Antibody variants against an Acinetobacter DUF4102 domain-containing protein

The target is a DUF4102 domain-containing protein from Acinetobacter, or possibly one domain of it: MTTLAANLLTGIANISRLCMTQSDTDFEINMSLYPTKNELIIYVFKGGYAYAWRNPKKRIEKIRIDLSDPKLAAMNMFEAFTHIENMAKGHRKEAI

The starting antibody Fv, numbered sequentially along each chain, is: VH: QVQLVQSGAEVKKPGASVKVSCKASGYDFDRYIDHWVRQAPGQGLEWMGYINSLFDLISYHQNFKDRVTMTRDTSISTAYMELSRLRSDDTAVYYCARSTGSYGKSPLKAIWGQGTTVTVSS VL: DIVMSQSPSSLSASVGDRVTITCKSSQSLFFSNTKLNKLAWYQQKPGKSPKLLIYWASTRASGVPDRFSGSGSGTDFTLTISSLQPEDFATYYCQQYYYDYTFGQGTKLEIK

Here is the predicted structure of the unmutated complex.
């Protein structure tokens, strides 16, 4: 396993941790890994899962990361992480 | 606002190594990418590689991957670039730069160090 | 690697002129997740560090005057200075940040 491949696993683990630690009933982050497409998809459900599905174009943000090029994937995971982290911080401030 | 302050000028002989430091001070970005870019006299900017603050991912440009090592010490907010087996055509100003990611509507920000002159001569 | 090519390599102009610099990438910089192009423009004056002017191909960085504008998409991009000022004489670089960060060879803008 190359250094880049190990860093991809680290990125996936960090995004998974973000999903588990920053989700609540009113703000949910899910991820799906699709090995045959070499793809990671992250979903952000604004207002919570059921509420977001009432208006998916407005309330569901989909972040698609192509894993087939490790250098591109690493950059895109870093950017996705920081973007999602900022949305989670904004949600926590409004909930309080 | 974050400022990047680089180590002083270096004079080296061919075959030696140089290690340039880049210390961040002031208010900083939560998540960032540290880049190293060099500029030979009268020439353009040449990107050498980056390390990011979250995954310890290091990506080197193909031209440097066998000779460059980029590291960081978060306890003193300092990034390092070491270039080995120096040649006369490695004479350049070496810059560190720190950027945010840009996704969605988040602005891209980029801050540069003052540059470190490395001269390689016999 | 994504190769960035700038044109022209150098340019002479007078204060008040409209100046156009072009940049071409060897592959598309359009990022489908955001529908934004990951292209930046930098200004560098002699003895100084580069300064970010434009990102996302057309968005001015904070504090950059309105006379600087960027346009283009995919592989073809343009930096325009609408009314050249004395402080604008510098070298300009396009840069992709789609993944690695590579620069064009630069365009030196000189006073006529």
């Amino acid at each position: 396993m190359t250094t880049l491949a190990a860093n991809l696993l680290t990125g996936i683990a960090n995004i998974s941790r973000l999903c588990m630690t920053q989700s609540d009933t009113d703000f949910e982050i899910n991820m799906s890994l699709y090995p045959t497409k070499n793809e990671l998809i992250i979903y952000v459900f604004k207002g919570g899962y059921a509420y977001a599905w009432r208006n998916p174009k407005k309330r569901i943000e989909k972040i698609r990361i192509d894993l087939s090029d490790p250098k591109l994937a690493a950059m895109n995971m870093f950017e996705a992480f920081t973007h999602i982290e900022n949305m989670a911080k904004g949600h926590r401030k409004e909930a309080i | 606002q974050v400022q990047l302050v680089q180590s002083g000028a270096e004079v080296k002989k061919p075959g030696a190594s140089v290690k340039v430091s880049c210390k961040a001070s002031g208010y900083d970005f939560d998540r960032y990418i540290d880049h190293w870019v060099r500029q030979a006299p009268g020439q353009g900017l040449e990107w050498m590689g980056y390390i990011n603050s979250l995954f310890d991912l290091i990506s080197y440009h193909q031209n440097f991957k066998d000779r460059v090592t980029m590291t960081r010490d978060t306890s003193i907010s300092t990034a390092y670039m070491e270039l080995s087996r120096l040649r006369s055509d490695d004479t350049a100003v070496y810059y560190c730069a720190r950027s945010t990611g840009s996704y969605g509507k988040s602005p891209l920000k980029a801050i540069w160090g003052q540059g470190t002159t490395v001269t390689v001569s016999s | 690697d994504i190769v960035m090519s700038q044109s022209p390599s150098s340019l002479s102009a007078s204060v008040g002129d409209r100046v156009t610099i072009t940049c071409k990438s060897s592959q598309s910089l359009f990022f489908s997740n955001t529908k934004l192009n990951k292209l930046a423009w930098y200004q560098q004056k002699p003895g100084k560090s580069p300064k970010l002017l434009i990102y996302w191909a057309s968005t001015r960085a904070s504090g950059v005057p309105d006379r600087f504008s960027g346009s283009g998409s995919g592989t073809d991009f343009t930096l325009t200075i609408s009314s050249l000022q004395p402080e604008d004489f510098a070298t300009y670089y396009c840069q992709q940040y789609y993944y690695d960060y590579t620069f064009g060879q630069g365009t030196k803008l000189e006073i006529k």

All structures and outcomes here are computed predictions, and none has been measured in an experiment.

1. Heavy-chain S102T adds a methyl group to a CDR-H3 serine whose backbone hydrogen-bonds to target E79. The variant's predicted affinity probably stays level with the baseline, here the starting design. Threonine keeps the backbone bond and adds a side-chain bond to E79, but an extra polar contact may only repay the cost of displacing water. Serine stays.

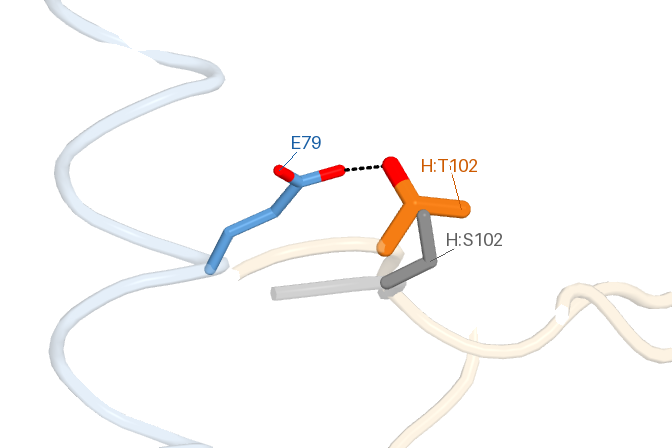
Heavy-chain S102T beside target E79, with the old side chain gray, the new one orange and the target's residues blue. These views use one predicted model apiece and draw its polar contacts as dashes; a bond that most other predictions lack is treated as absent in the text.

2. Heavy-chain Y32V shrinks a CDR-H1 tyrosine that only grazes target F78. With valine in place, predicted binding holds steady. Valine makes equally faint contact, which suggests that the tyrosine ring contributes little to the interface. The baseline is unchanged.

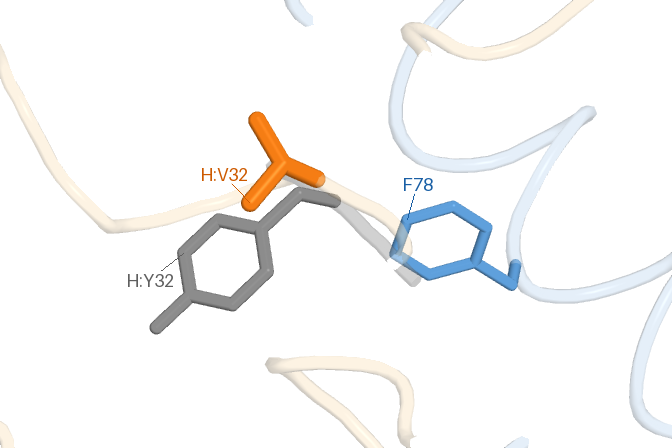
Heavy-chain Y32V near target F78.

3. Heavy-chain S102Y puts a large aromatic side chain where serine bonds to target E79 through its backbone. Introduce it and the prediction is no shift in binding. Tyrosine loses that bond and merely brushes E79. Since neither adding nor removing a hydrogen bond here moves the outcome, the position seems tolerant, and serine again stays.

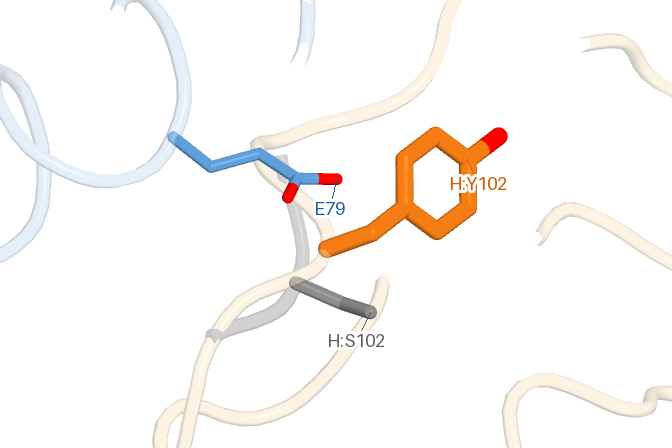
Heavy-chain S102Y beside target E79.

4. Heavy-chain L54F replaces a CDR-H2 leucine that rests against F78 and F81 on a target helix. This variant's predicted affinity probably rises above the baseline. The new phenylalanine trades those contacts for a hydrogen bond from its backbone to target N14, while heavy-chain D56 gains packing against target T10, and heavy-chain R31 against target E85. A backbone bond needs no aromatic ring, so the larger side chain may help indirectly, by changing how the loop sits. L54F is carried forward.

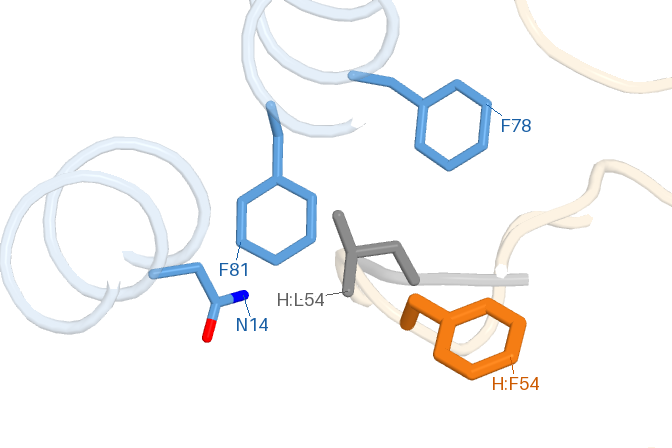
Heavy-chain L54F with target N14, F78 and F81.

5. Heavy-chain G101A gives a methyl group to a CDR-H3 glycine that scarcely reaches target F78, E79 and T82. With alanine in place, predicted binding rises. Alanine packs against all three residues, although heavy-chain Y103 loses its contact with target I63. The methyl likely fills a small gap against the helix, and replacing glycine may also reduce the flexibility the loop must give up on binding. G101A joins L54F in the baseline.

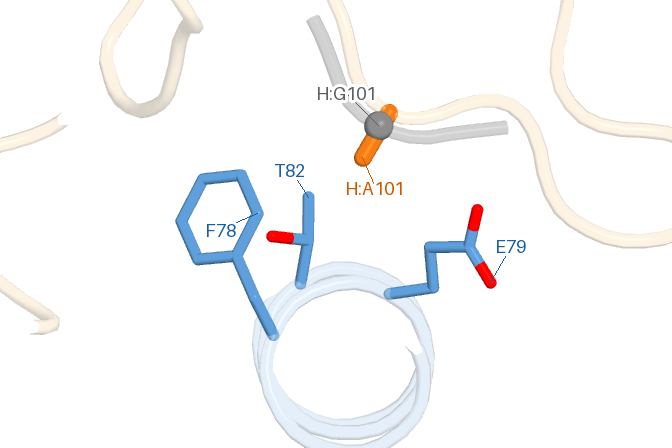
Heavy-chain G101A with target F78, E79 and T82.

6. Heavy-chain F55Y adds a hydroxyl to a CDR-H2 ring nestled among target G11, N14, M77, F78 and F81. Make this mutation and what you get is a decline in predicted binding. Tyrosine gives up those contacts, lying instead against target T10 and hydrogen-bonding to the backbone of target A74. The largely nonpolar pocket probably cannot accommodate the hydroxyl, and the new bond does not appear to repay the lost packing. Phenylalanine stays.

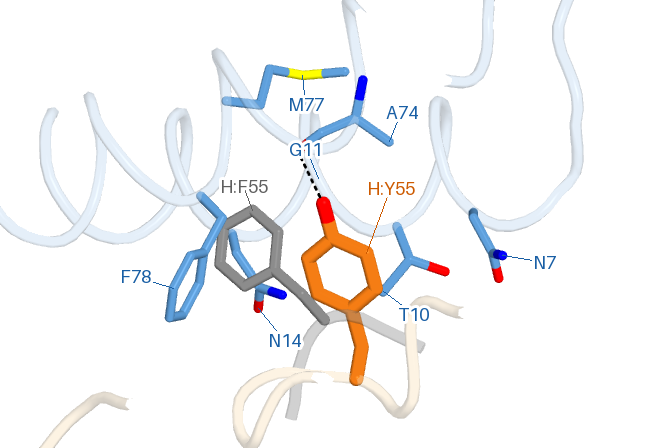
Heavy-chain F55Y with target N7, T10, G11, N14, A74, M77 and F78.

7. Heavy-chain F55V swaps the same ring, which spans target G11, N14, M77, F78 and F81, for a short, branched side chain. The variant's predicted affinity probably sinks far below the baseline. Valine packs only against target N7 and A74. Heavy-chain F54 picks up target M77 and F78, but heavy-chain R31, N52 and L57 lose packing of their own. Valine seems too small to fill the pocket, with effects that spread to its neighbors, and it is not kept.

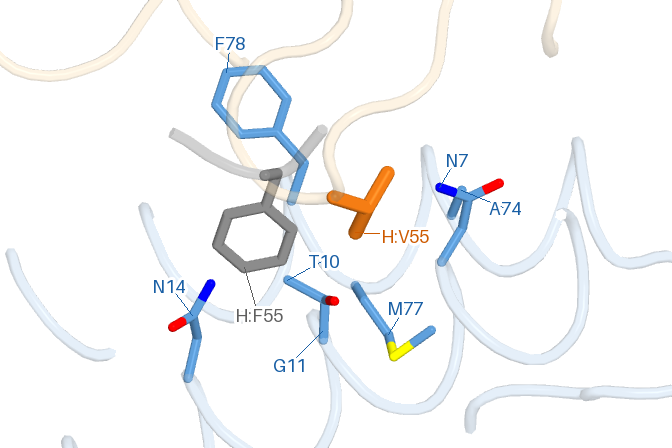
Heavy-chain F55V with target N7, T10, G11, N14, A74, M77 and F78.

8. Heavy-chain D30Y replaces a CDR-H1 aspartate that forms a salt bridge with target K89. With tyrosine in place, modelled binding falls. The ring lies against target E85 and K89 but has no negative charge to offer the lysine. Charge pairing appears to be worth more here than added surface contact, so the baseline keeps aspartate.

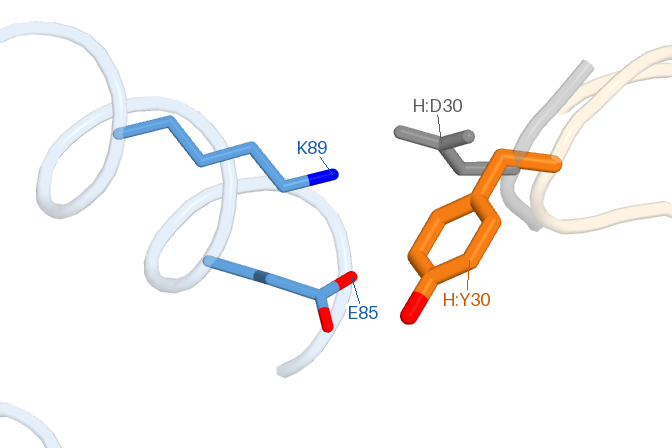
Heavy-chain D30Y beside target E85 and K89.

9. Heavy-chain F55L puts an aliphatic side chain in place of the ring that contacts target G11, N14, M77, F78 and F81. Introduce leucine and the expected result is weaker binding. It touches target T10 and N14 but no longer packs against M77, F78 or F81. Hydrophobicity alone seems insufficient: leucine costs less than the smaller valine, yet probably lacks the reach and flat shape of phenylalanine, which is retained.

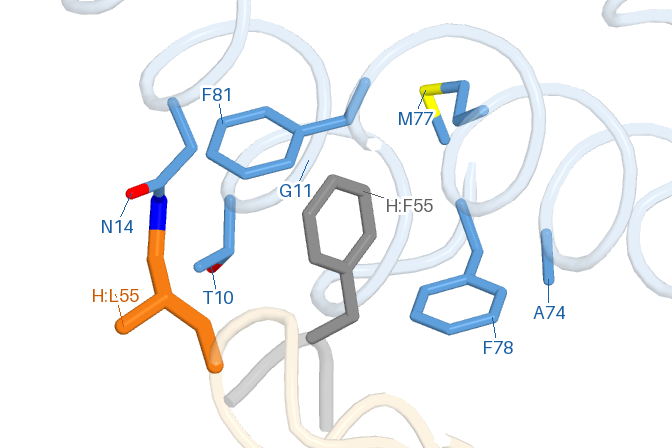
Heavy-chain F55L with target T10, G11, N14, A74, M77, F78 and F81.

10. Light-chain D100E lengthens a CDR-L3 aspartate that forms a salt bridge with target K71 in the current baseline. The variant's computed affinity probably matches that of the baseline. Glutamate makes the same bridge, presumably because the flexible lysine can adjust to an extra methylene group in its partner. Aspartate stays.

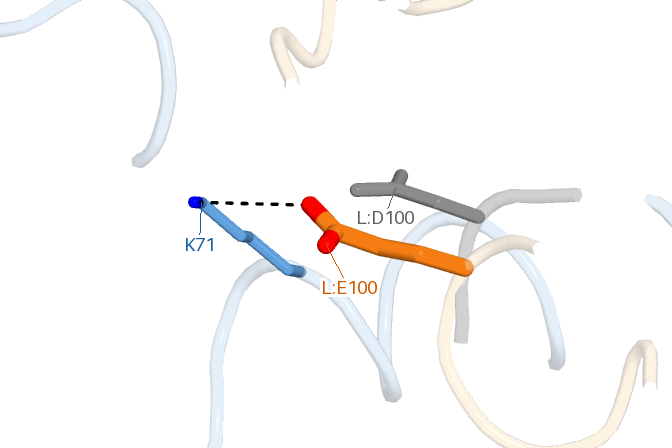
Light-chain D100E beside target K71.

11. Light-chain Y98F removes the hydroxyl from a CDR-L3 tyrosine that now only skims target L72. With phenylalanine in place, predicted binding stays level. Contact with L72 remains marginal, so the hydroxyl seems to do little for the interface. The mutation is not carried forward.

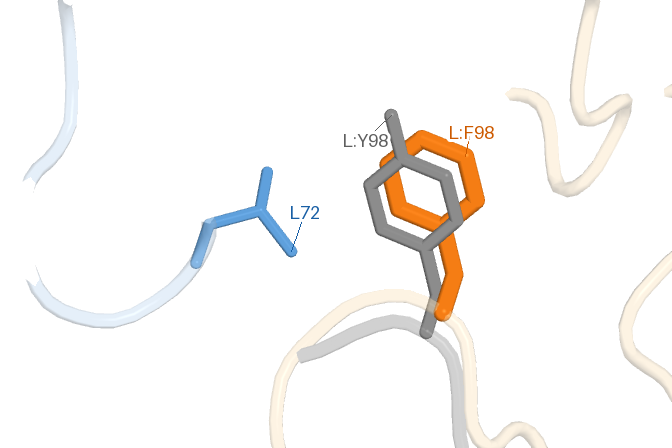
Light-chain Y98F near target L72.

12. Heavy-chain A101S adds a hydroxyl to the alanine that sits against target F78, E79 and T82. Introduce serine and what you get is a predicted decline in binding. It keeps all three contacts and even hydrogen-bonds to T82. A likely explanation is that stripping water from a hydroxyl in this snug site costs more than the bond returns. Alanine remains in the baseline.

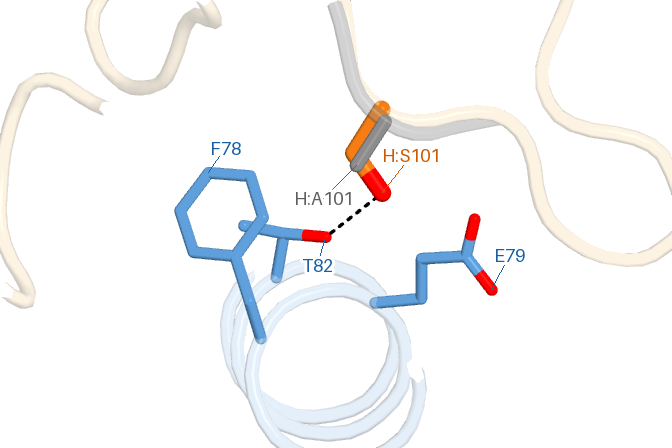
Heavy-chain A101S with target F78, E79 and T82.

13. Heavy-chain Y103R puts a positive charge in place of a CDR-H3 ring that lies against target E79 and H83. The variant's modelled affinity probably drops far below the baseline. Arginine still touches H83, but it loses the packing against E79 and forms no salt bridge with it. The site seems to reward a broad, rigid ring, and a nearby acid does not guarantee that a basic residue will pair with it. Tyrosine stays.

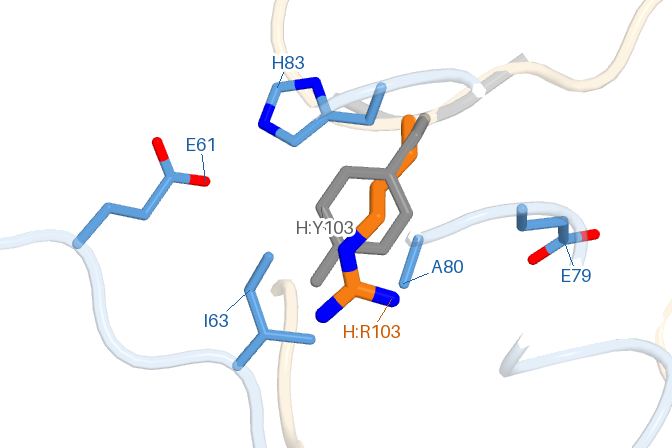
Heavy-chain Y103R with target E61, I63, E79, A80 and H83.

14. Light-chain D100W exchanges the aspartate paired with target K71 for a bulky, neutral indole. With tryptophan in place, expected binding is about the same. The ring packs against K71, while heavy-chain Y103 regains target I63 and light-chain N33 gains packing against target R64. These contacts may offset the lost salt bridge, or the bridge may simply matter little. The baseline is unchanged.

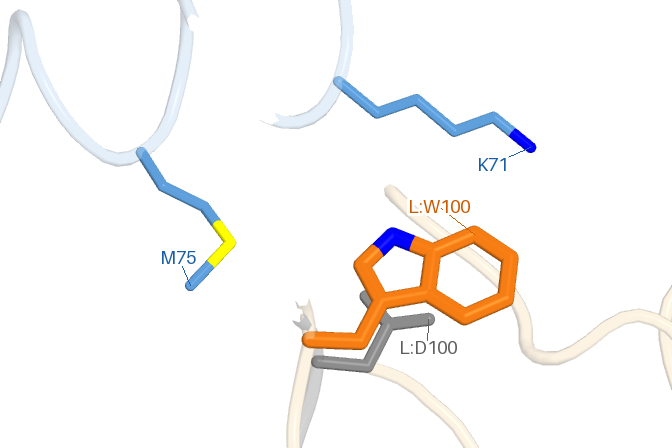
Light-chain D100W with target K71 and M75.

15. Light-chain F31Y adds a hydroxyl to a CDR-L1 ring resting on target N76. Introduce tyrosine and the prediction is an improvement in binding. The ring still rests on N76, and both heavy-chain Y103 and light-chain N33 now pack against target I63. Tyrosine may suit these polar surroundings or nudge the nearby loops, but it makes no new hydrogen bond, and the contacts do not fully explain the gain. F31Y is kept.

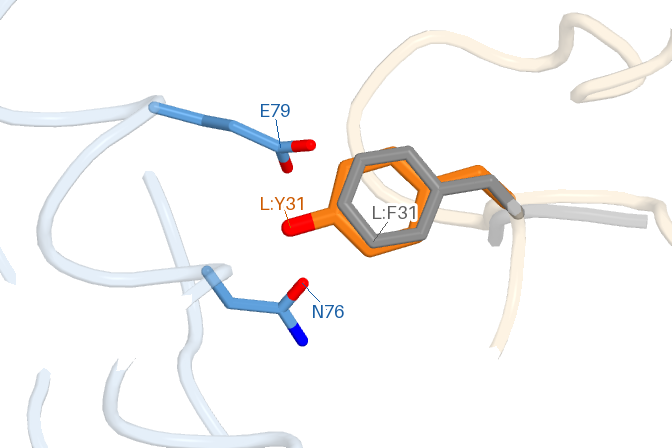
Light-chain F31Y with target N76 and E79.

The best design overall combines heavy-chain L54F and G101A with light-chain F31Y. It is predicted to bind far better than the starting design, and its interface is modelled with confidence.

Its sequence is: VH: QVQLVQSGAEVKKPGASVKVSCKASGYDFDRYIDHWVRQAPGQGLEWMGYINSFFDLISYHQNFKDRVTMTRDTSISTAYMELSRLRSDDTAVYYCARSTASYGKSPLKAIWGQGTTVTVSS VL: DIVMSQSPSSLSASVGDRVTITCKSSQSLFYSNTKLNKLAWYQQKPGKSPKLLIYWASTRASGVPDRFSGSGSGTDFTLTISSLQPEDFATYYCQQYYYDYTFGQGTKLEIK

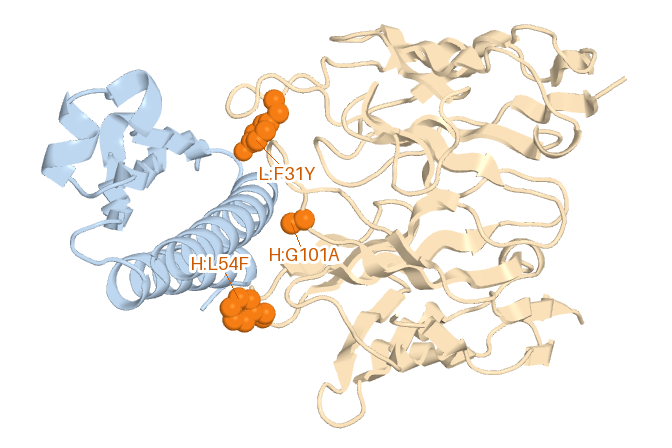
The whole final complex, with the target pale blue, the binder pale orange and the side chains that differ from the start shown as orange spheres.

The predictions favor a binder that covers the target's helical stretch from K71 to K89, with close nonpolar packing around F78. At heavy-chain position 55 they favor phenylalanine, which bridges target G11 and N14 to M77, F78 and F81. Tyrosine and leucine fare worse there, and valine far worse. Heavy-chain position 54 does better with phenylalanine than leucine, and in the final model its ring lies against target F81. Heavy-chain position 101 prefers alanine's methyl group to either glycine or serine.

Around this core, the predictions favor tyrosine at heavy-chain position 103, against target I63, E79 and H83, and at light-chain position 31, against target N76. They also favor keeping heavy-chain D30 opposite target K89. The salt bridges from heavy-chain R31 to target E85 and from light-chain K38 to target E79 appear in both the starting and final models, though no variant tests them. Heavy-chain positions 32 and 102 and light-chain positions 98 and 100 tolerate the mutations tried.

The changes the predictions argue against all lie in the heavy chain: shrinking F55, adding a hydroxyl at position 55 or 101, replacing Y103 with arginine, and trading the charge of D30 for a ring. In the core of this modelled interface, a close nonpolar fit appears to count for more than an extra side-chain hydrogen bond.